Designing a Nanobody Against a BrnT Family Toxin

The target, a bacterial BrnT family toxin: MLSFAWDDRKAAANLAKHGVGFTEATEAFHDPYGVELIDDRFDYGEDRFIIIAMARNRCLTVAYAESNDAVRLISARPSTRTEQDAYFKAQG

The starting nanobody: QVQLVESGGGLVQPGGRLRLSCAASGFTEPIQNMQWYRQSPGTERELVAAINLVVDLIDYGDSVKGRFTISRDNAKTTVYLEMNSLKPEDTATYYCSARQLFKSYWGRGTQVTVSS

Co-folded model of the target and the binder:
Amino acid sequence: MLSFAWDDRKAAANLAKHGVGFTEATEAFHDPYGVELIDDRFDYGEDRFIIIAMARNRCLTVAYAESNDAVRLISARPSTRTEQDAYFKAQG
Amino acid sequence: QVQLVESGGGLVQPGGRLRLSCAASGFTEPIQNMQWYRQSPGTERELVAAINLVVDLIDYGDSVKGRFTISRDNAKTTVYLEMNSLKPEDTATYYCSARQLFKSYWGRGTQVTVSS
């Protein structure tokens, strides 16, 4: 079972910027068809990942880190068309 | 029992080439990503190359782009790293890693030494 953590100020900023609440974003982690990517664009000093997955009725792209048996949410946004295409292509 | 086994490391002269292999076994759930990292003494681990096995997306670290190629076999159980135009700066222990959704596995590493 996954547990989630985040900074409330970052969650509020993410909602304002992207229209996605972090509570909604956690639903993406229950999609068994999610596509997970390694996020290496910068040296973060920690392992970071991206999941492209459905949350309720829309496809989200969620950036996160893992530490101490918890998923720490970093950002969440609606997936781009290219990301959506990748998600649906994986389903065959 | 999950296992990742790297092979193909060794000593090579500058400008040379090597091919690393990472064989995955014992996985009962699909692997989403396989990747190569490297680490030299006194430095942080650095991503070298990654391949997403579900959608075939590939990414490379900036220092190796254009010189290294990641690939996989048809069964998606072995991943390769073709290393060309090797430099002394590429000297490191190279680690294979596999990623299922939300879970990482690591190999023991294989040494690559680029020296005259």

The site centers on the target's strand from V35 to I38 and neighboring strands bearing F49, I51, Y64 and E66. Around them lie helix residues F29 and A90 and loops carrying L2, Y33, G34 and several aspartates.

All structures and binding changes here are computed predictions, and none is measured. Numbering runs sequentially along each chain, without an antibody scheme. Every replacement is in the binder, and each mutant is compared with the baseline, the best design so far.

1. In CDR2, V54 rests on the target's A90, and V55 on its V35 and A86. What is the impact of V to R at position 54 with V to I at position 55? Positive, the prediction says, and this mutant becomes the baseline. R54 keeps the A90 contact and hydrogen-bonds to the backbone of the target's Y33 and G34, while I55 packs against A90. Arginine's reach to backbone oxygens may help, but the replacements are not separated.

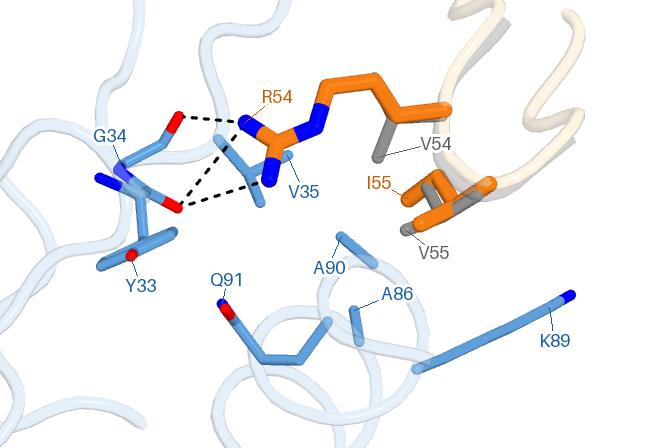
V to R at position 54 and V to I at position 55 near the target's Y33, G34 and A90, with old side chains gray, new ones orange and target residues blue. Each close-up shows one of several predicted models, with close polar atoms joined by dashes; a bond that most other predictions lack is treated as absent in the text.

2. Which way does binding move with I to W at position 55, where isoleucine lies against the target's A90? Sharply downward, as modelled, so I55 stays. Tryptophan packs on the target's A86 and A90 and hydrogen-bonds to the A86 backbone, but the binder's R54 loses its bond to Y33. The large ring probably disturbs the loop's fit.

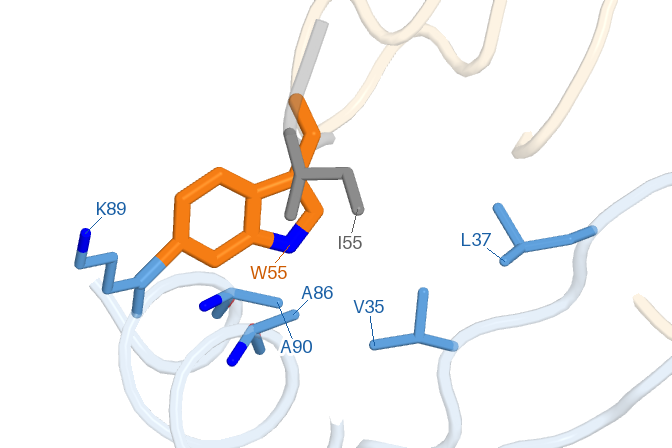
I to W at position 55, beside the target's A86 and A90.

3. Besides R54 with its backbone bonds, the binder has F102 in CDR3, nestled among the target's L2, F29, I51 and Y64. Does R to M at position 54 with F to N at position 102 make it less sticky? Yes, it is predicted to be less sticky. Methionine only grazes the target's A90, and asparagine keeps L2 alone of that hydrophobic cluster, though its backbone still bonds to E36. Either loss could be responsible.

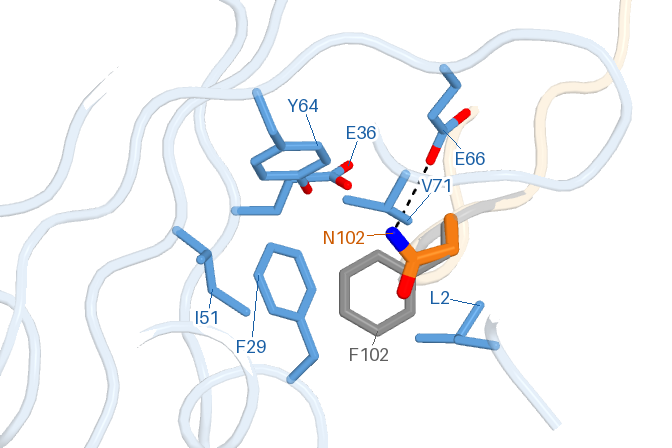
F to N at position 102, among the target's L2, F29, I51 and Y64.

4. Q32 in CDR1 hydrogen-bonds to the backbone of the target's G34 and E36. What is the effect of Q to N at position 32? Unfavorable: computed binding suffers. Asparagine makes no lasting contact with the target. It carries the same amide on a shorter arm, which may leave that polar group without a partner.

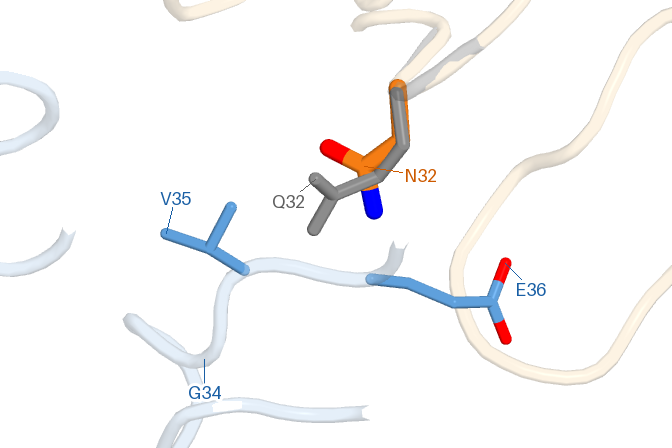
Q to N at position 32, near the target's G34, V35 and E36.

5. The binder's N33 bonds to the target's E36 backbone and touches I38, while F102 occupies the hydrophobic cluster. How do N to D at position 33 and F to Y at position 102 affect binding? Negatively, most likely. Tyrosine keeps the ring's packing but loses the backbone bond to E36. Aspartate gives up asparagine's contacts and brings negative charge close to E36. Repulsion is a plausible cause, although tyrosine may contribute.

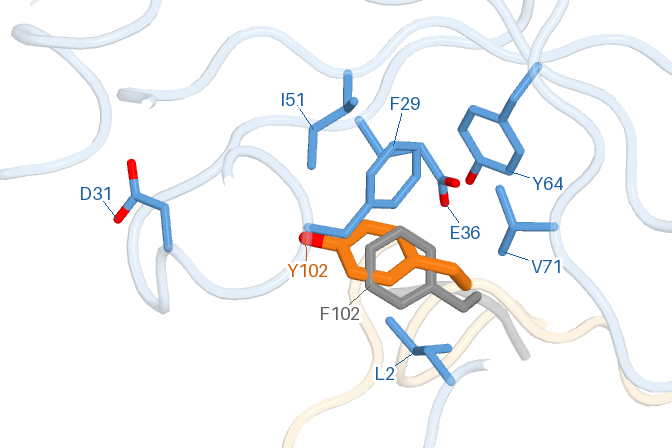
F to Y at position 102, among the target's L2, F29, I51 and Y64.

6. In CDR2, N52 bonds to the target's E36 backbone and packs on L37, and D59 sits near the like-charged D40. In which direction do N to L at position 52 and D to I at position 59 push binding? Neither, by prediction, and the baseline stands. Both new side chains merely brush the target, while the binder's S104 gains hydrogen bonds to the target's E66. Gains and losses may cancel.

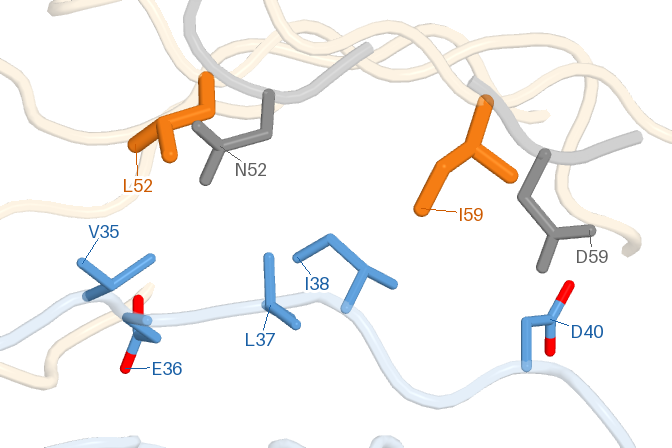
N to L at position 52 and D to I at position 59, along the target's V35 to D40.

7. Is the binder less sticky with D to L at position 59 alone, replacing the aspartate near the target's D40? No, it is expected to be about equally sticky, and D59 stays. Leucine packs against the target's I38 and D40, while the binder's Q35 loses touch with I38. The like-charge pairing apparently costs little.

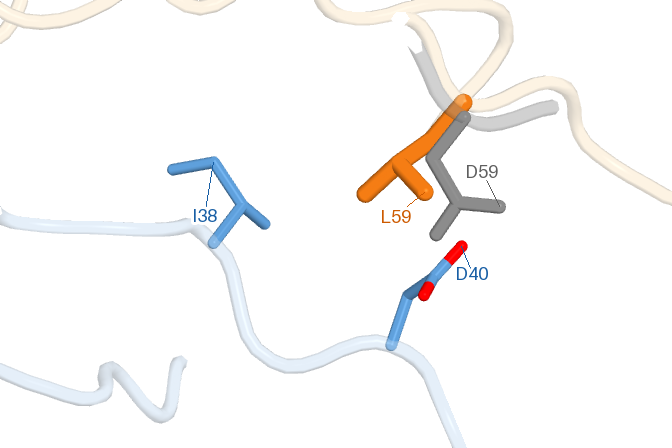
D to L at position 59, next to the target's I38 and D40.

8. The binder's P30 has no steady contact, and L101 only skims the target around D31, P32, G34, E36 and I51. What comes of P to S at position 30 with L to N at position 101? Predicted binding improves, and both replacements are carried forward. S30 makes no steady contact either, and N101 grazes the target's L2, but the binder's Q32 and F102 gain contacts with E36. Removing a poorly buried leucine may let its neighbors settle.

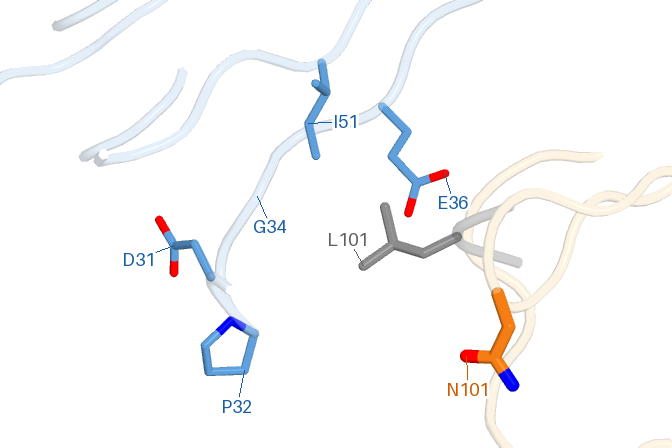
L to N at position 101, near the target's D31, P32, G34 and E36.

9. What is the impact of S to P at position 30, restoring proline where serine has no target partner? Negligible, most likely, so S30 remains. Proline finds no partner either. This points to N101 as the source of the previous gain.

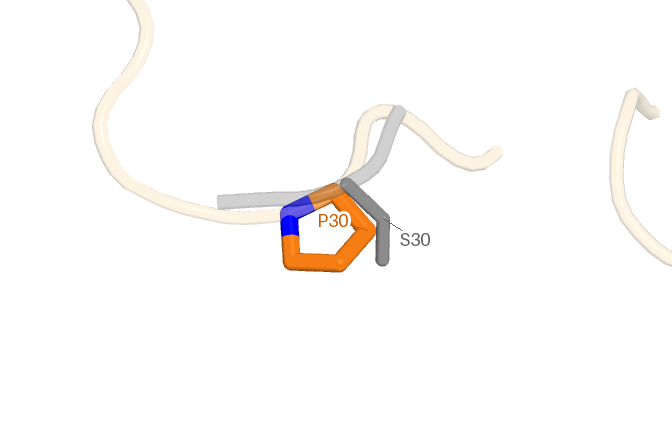
S to P at position 30, with no target residue close enough to draw.

10. The binder's N33 now lies against the target's E36 and bonds to its backbone. Where does N to F at position 33 take binding? Steeply downward, in the prediction. Phenylalanine packs on the target's L37 and I38 but cannot make the side-chain hydrogen bond, and the binder's L47 and L57 lose contacts. A bulky ring seems to crowd a spot suited to a small polar group.

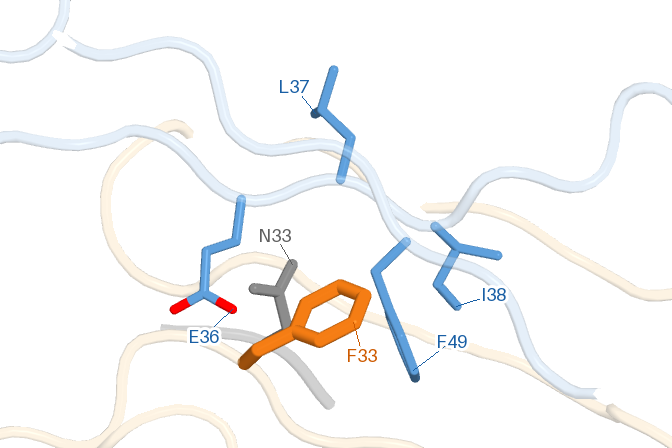
N to F at position 33, beside the target's E36, L37 and I38.

11. The binder's Q32 bonds to the backbone of the target's G34 and E36 and also engages the E36 side chain. Does Q to T at position 32 make the binder less sticky? No, it is predicted to become stickier, giving a new baseline. Threonine scarcely touches E36, but the binder's R99 regains a salt bridge to it, which may compensate. Since asparagine also sheds glutamine's bonds and fares worse, those bonds alone do not explain this position.

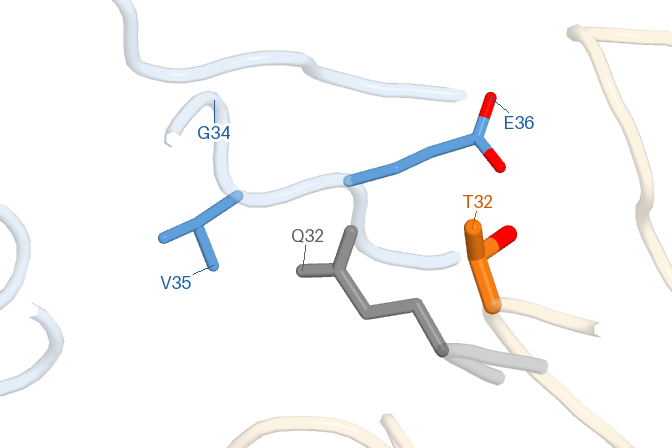
Q to T at position 32, near the target's G34, V35 and E36.

12. The binder's R54 holds the target's Y33 and G34, and S104 hydrogen-bonds to its E66. What is the effect of R to V at position 54 with S to F at position 104? Strongly unfavorable, as computed. Valine returns to the target's A90, and phenylalanine packs on its D47 and F49. Both trade hydrogen bonds for nonpolar contact, probably a poor exchange, though their shares are unknown.

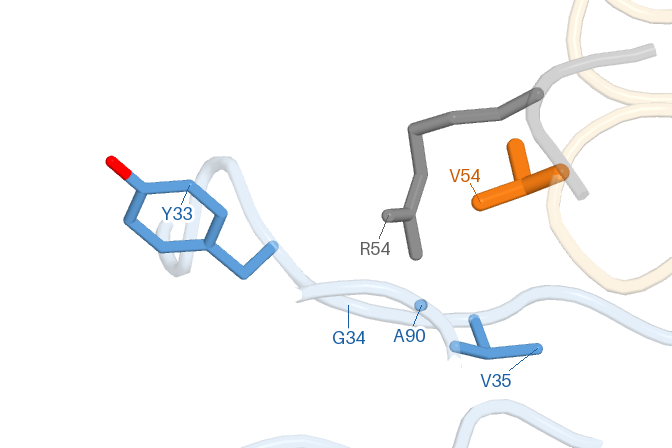
R to V at position 54, near the target's Y33, G34 and A90.

13. The binder's I55 touches the target's A90, and L57 touches its L37. How much do I to V at position 55 and L to M at position 57 matter? Very little, by prediction, and neither is kept. Both contacts survive, and methionine also reaches the target's A86. This patch seems to accept various modest hydrophobic side chains, hinting that R54 matters more in the first mutant.

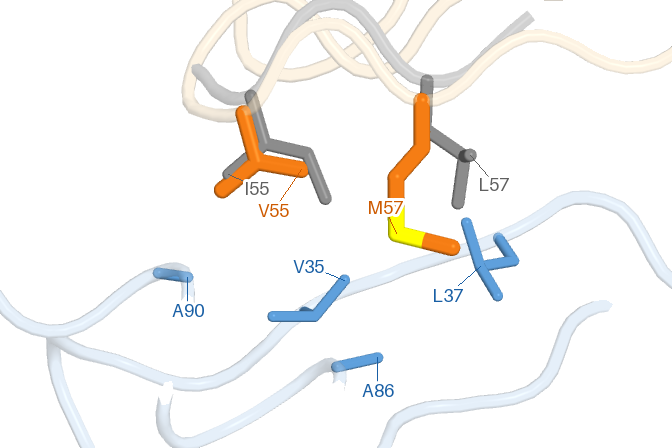
I to V at position 55 and L to M at position 57, facing the target's L37, A86 and A90.

14. The binder's N52 bonds to the target's E36 backbone, and F102 contacts its L2, F29, E36, I51 and Y64. Which way does binding go with N to Q at position 52 and F to I at position 102? Downward: modelled binding deteriorates. Glutamine swaps the bond for packing on the target's V35 and L37, and isoleucine reaches only L2 and F29. An underfilled hydrophobic patch and the missing bond are both candidate causes.

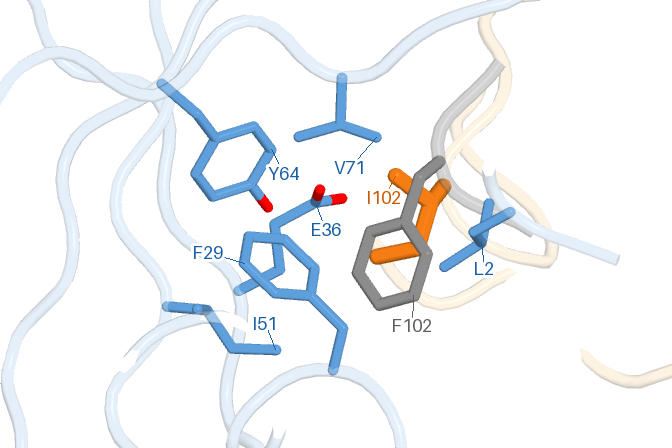
F to I at position 102, among the target's L2, F29, I51 and Y64.

15. With the binder's N33 bonded to the target's E36 backbone and D59 near its D40, do N to Q at position 33 and D to L at position 59 reduce stickiness? Yes, according to the prediction. Both new residues pack on the target's I38, the bond disappears, and the binder's L47 and A50 lose their I38 contacts. L59 is neutral on an earlier baseline, so the longer glutamine is the likelier cause.

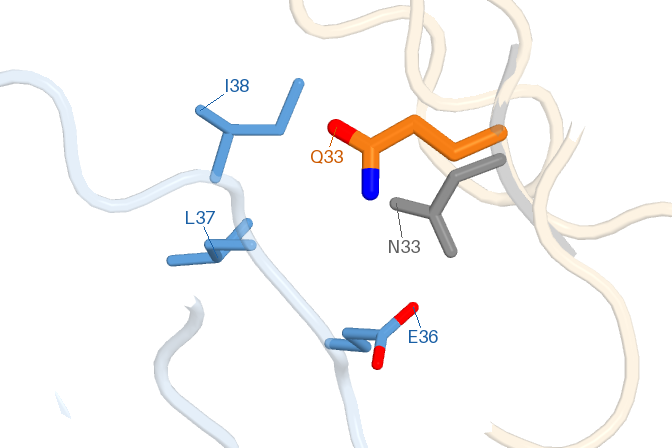
N to Q at position 33, beside the target's E36, L37 and I38.

16. The binder's R99 forms salt bridges with the target's E36 and E66 and packs on F49, while F102 fills the hydrophobic cluster. What is the effect of R to M at position 99 with F to R at position 102? Predicted binding suffers badly. Methionine packs on the target's E36 and F49 but has no charge. R102 pairs with E36 and bonds to the D31 backbone, abandoning the cluster. The new salt bridge apparently cannot repay those losses.

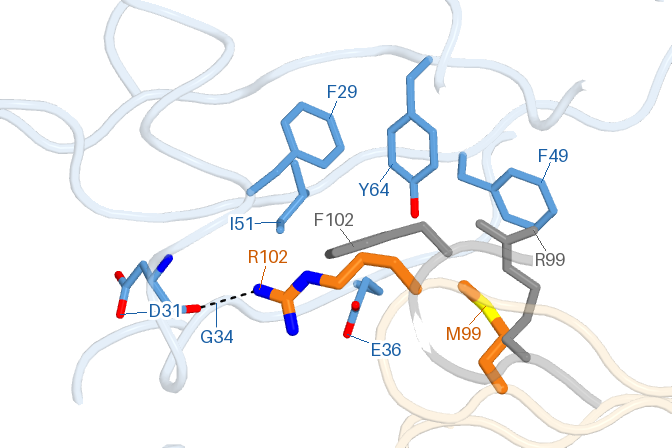
R to M at position 99 and F to R at position 102, near the target's D31, E36, F49 and Y64.

17. What is the impact of N to D at position 101, where asparagine just grazes the target's L2? Negligible, most likely, and N101 stays. Aspartate grazes L2 in the same way. The side chain probably faces mostly solvent, where a charge is easily tolerated.

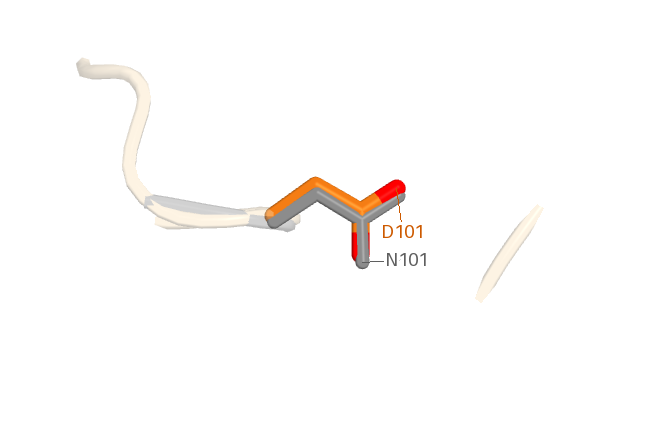
N to D at position 101, with no target residue close enough to draw.

18. The binder's Q35 rests on the target's I38, and N52 bonds to its E36 backbone. In which direction do Q to K at position 35 and N to V at position 52 move binding? Far downward, as modelled. Lysine still touches I38, while valine packs on L37 without the bond, and the binder's L47 and L57 lose contacts. Mutant 6 drops that bond with little net change, so a charge beside hydrophobic I38 or valine's branched shape may be involved.

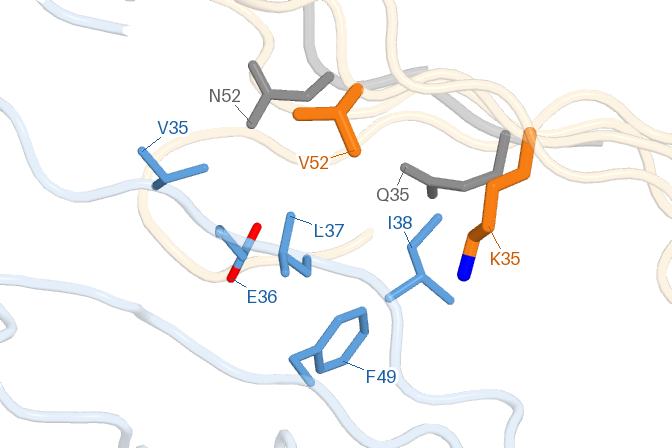
Q to K at position 35 and N to V at position 52, near the target's E36, L37 and I38.

The best design overall is mutant 11: QVQLVESGGGLVQPGGRLRLSCAASGFTESITNMQWYRQSPGTERELVAAINLRIDLIDYGDSVKGRFTISRDNAKTTVYLEMNSLKPEDTATYYCSARQNFKSYWGRGTQVTVSS

It carries S30, T32, R54, I55 and N101. Its interface is modelled with confidence, and its predicted binding is far better than that of the starting nanobody.

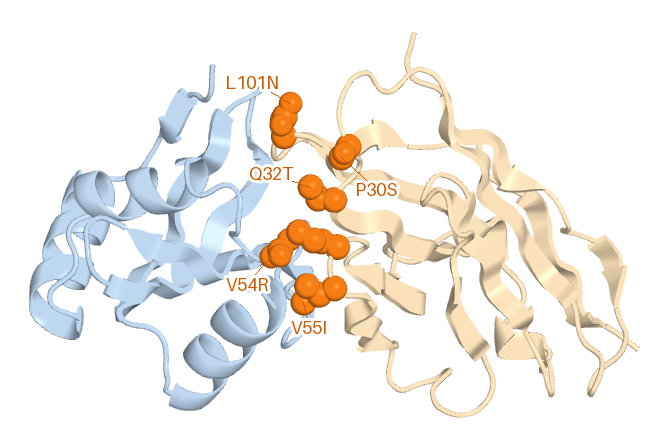
The final complex, with the target pale blue, the binder pale orange and side chains that differ from the start as orange spheres.

The predictions favor a binder that grips the target's exposed backbone from Y33 to E36, using asparagine at position 33 and arginine at 54, with N52 in support. They favor R99 between the target's E36 and E66, S104 bonded to E66, and phenylalanine at 102 against its L2, F29, I51 and Y64. The evidence for positions 52, 54, 99, 102 and 104 comes from paired replacements, so their individual weights are uncertain.

Around this core, the predictions prefer threonine at position 32, a small polar residue at 101 and modest hydrophobic side chains at 55 and 57, while positions 30 and 59 tolerate the changes tried. They argue against bulky rings at 33 and 55, asparagine at 32 and, less directly, aspartate or glutamine at 33 and lysine at 35. Extra packing gained at the cost of the core's hydrogen bonds is generally predicted to be a poor trade.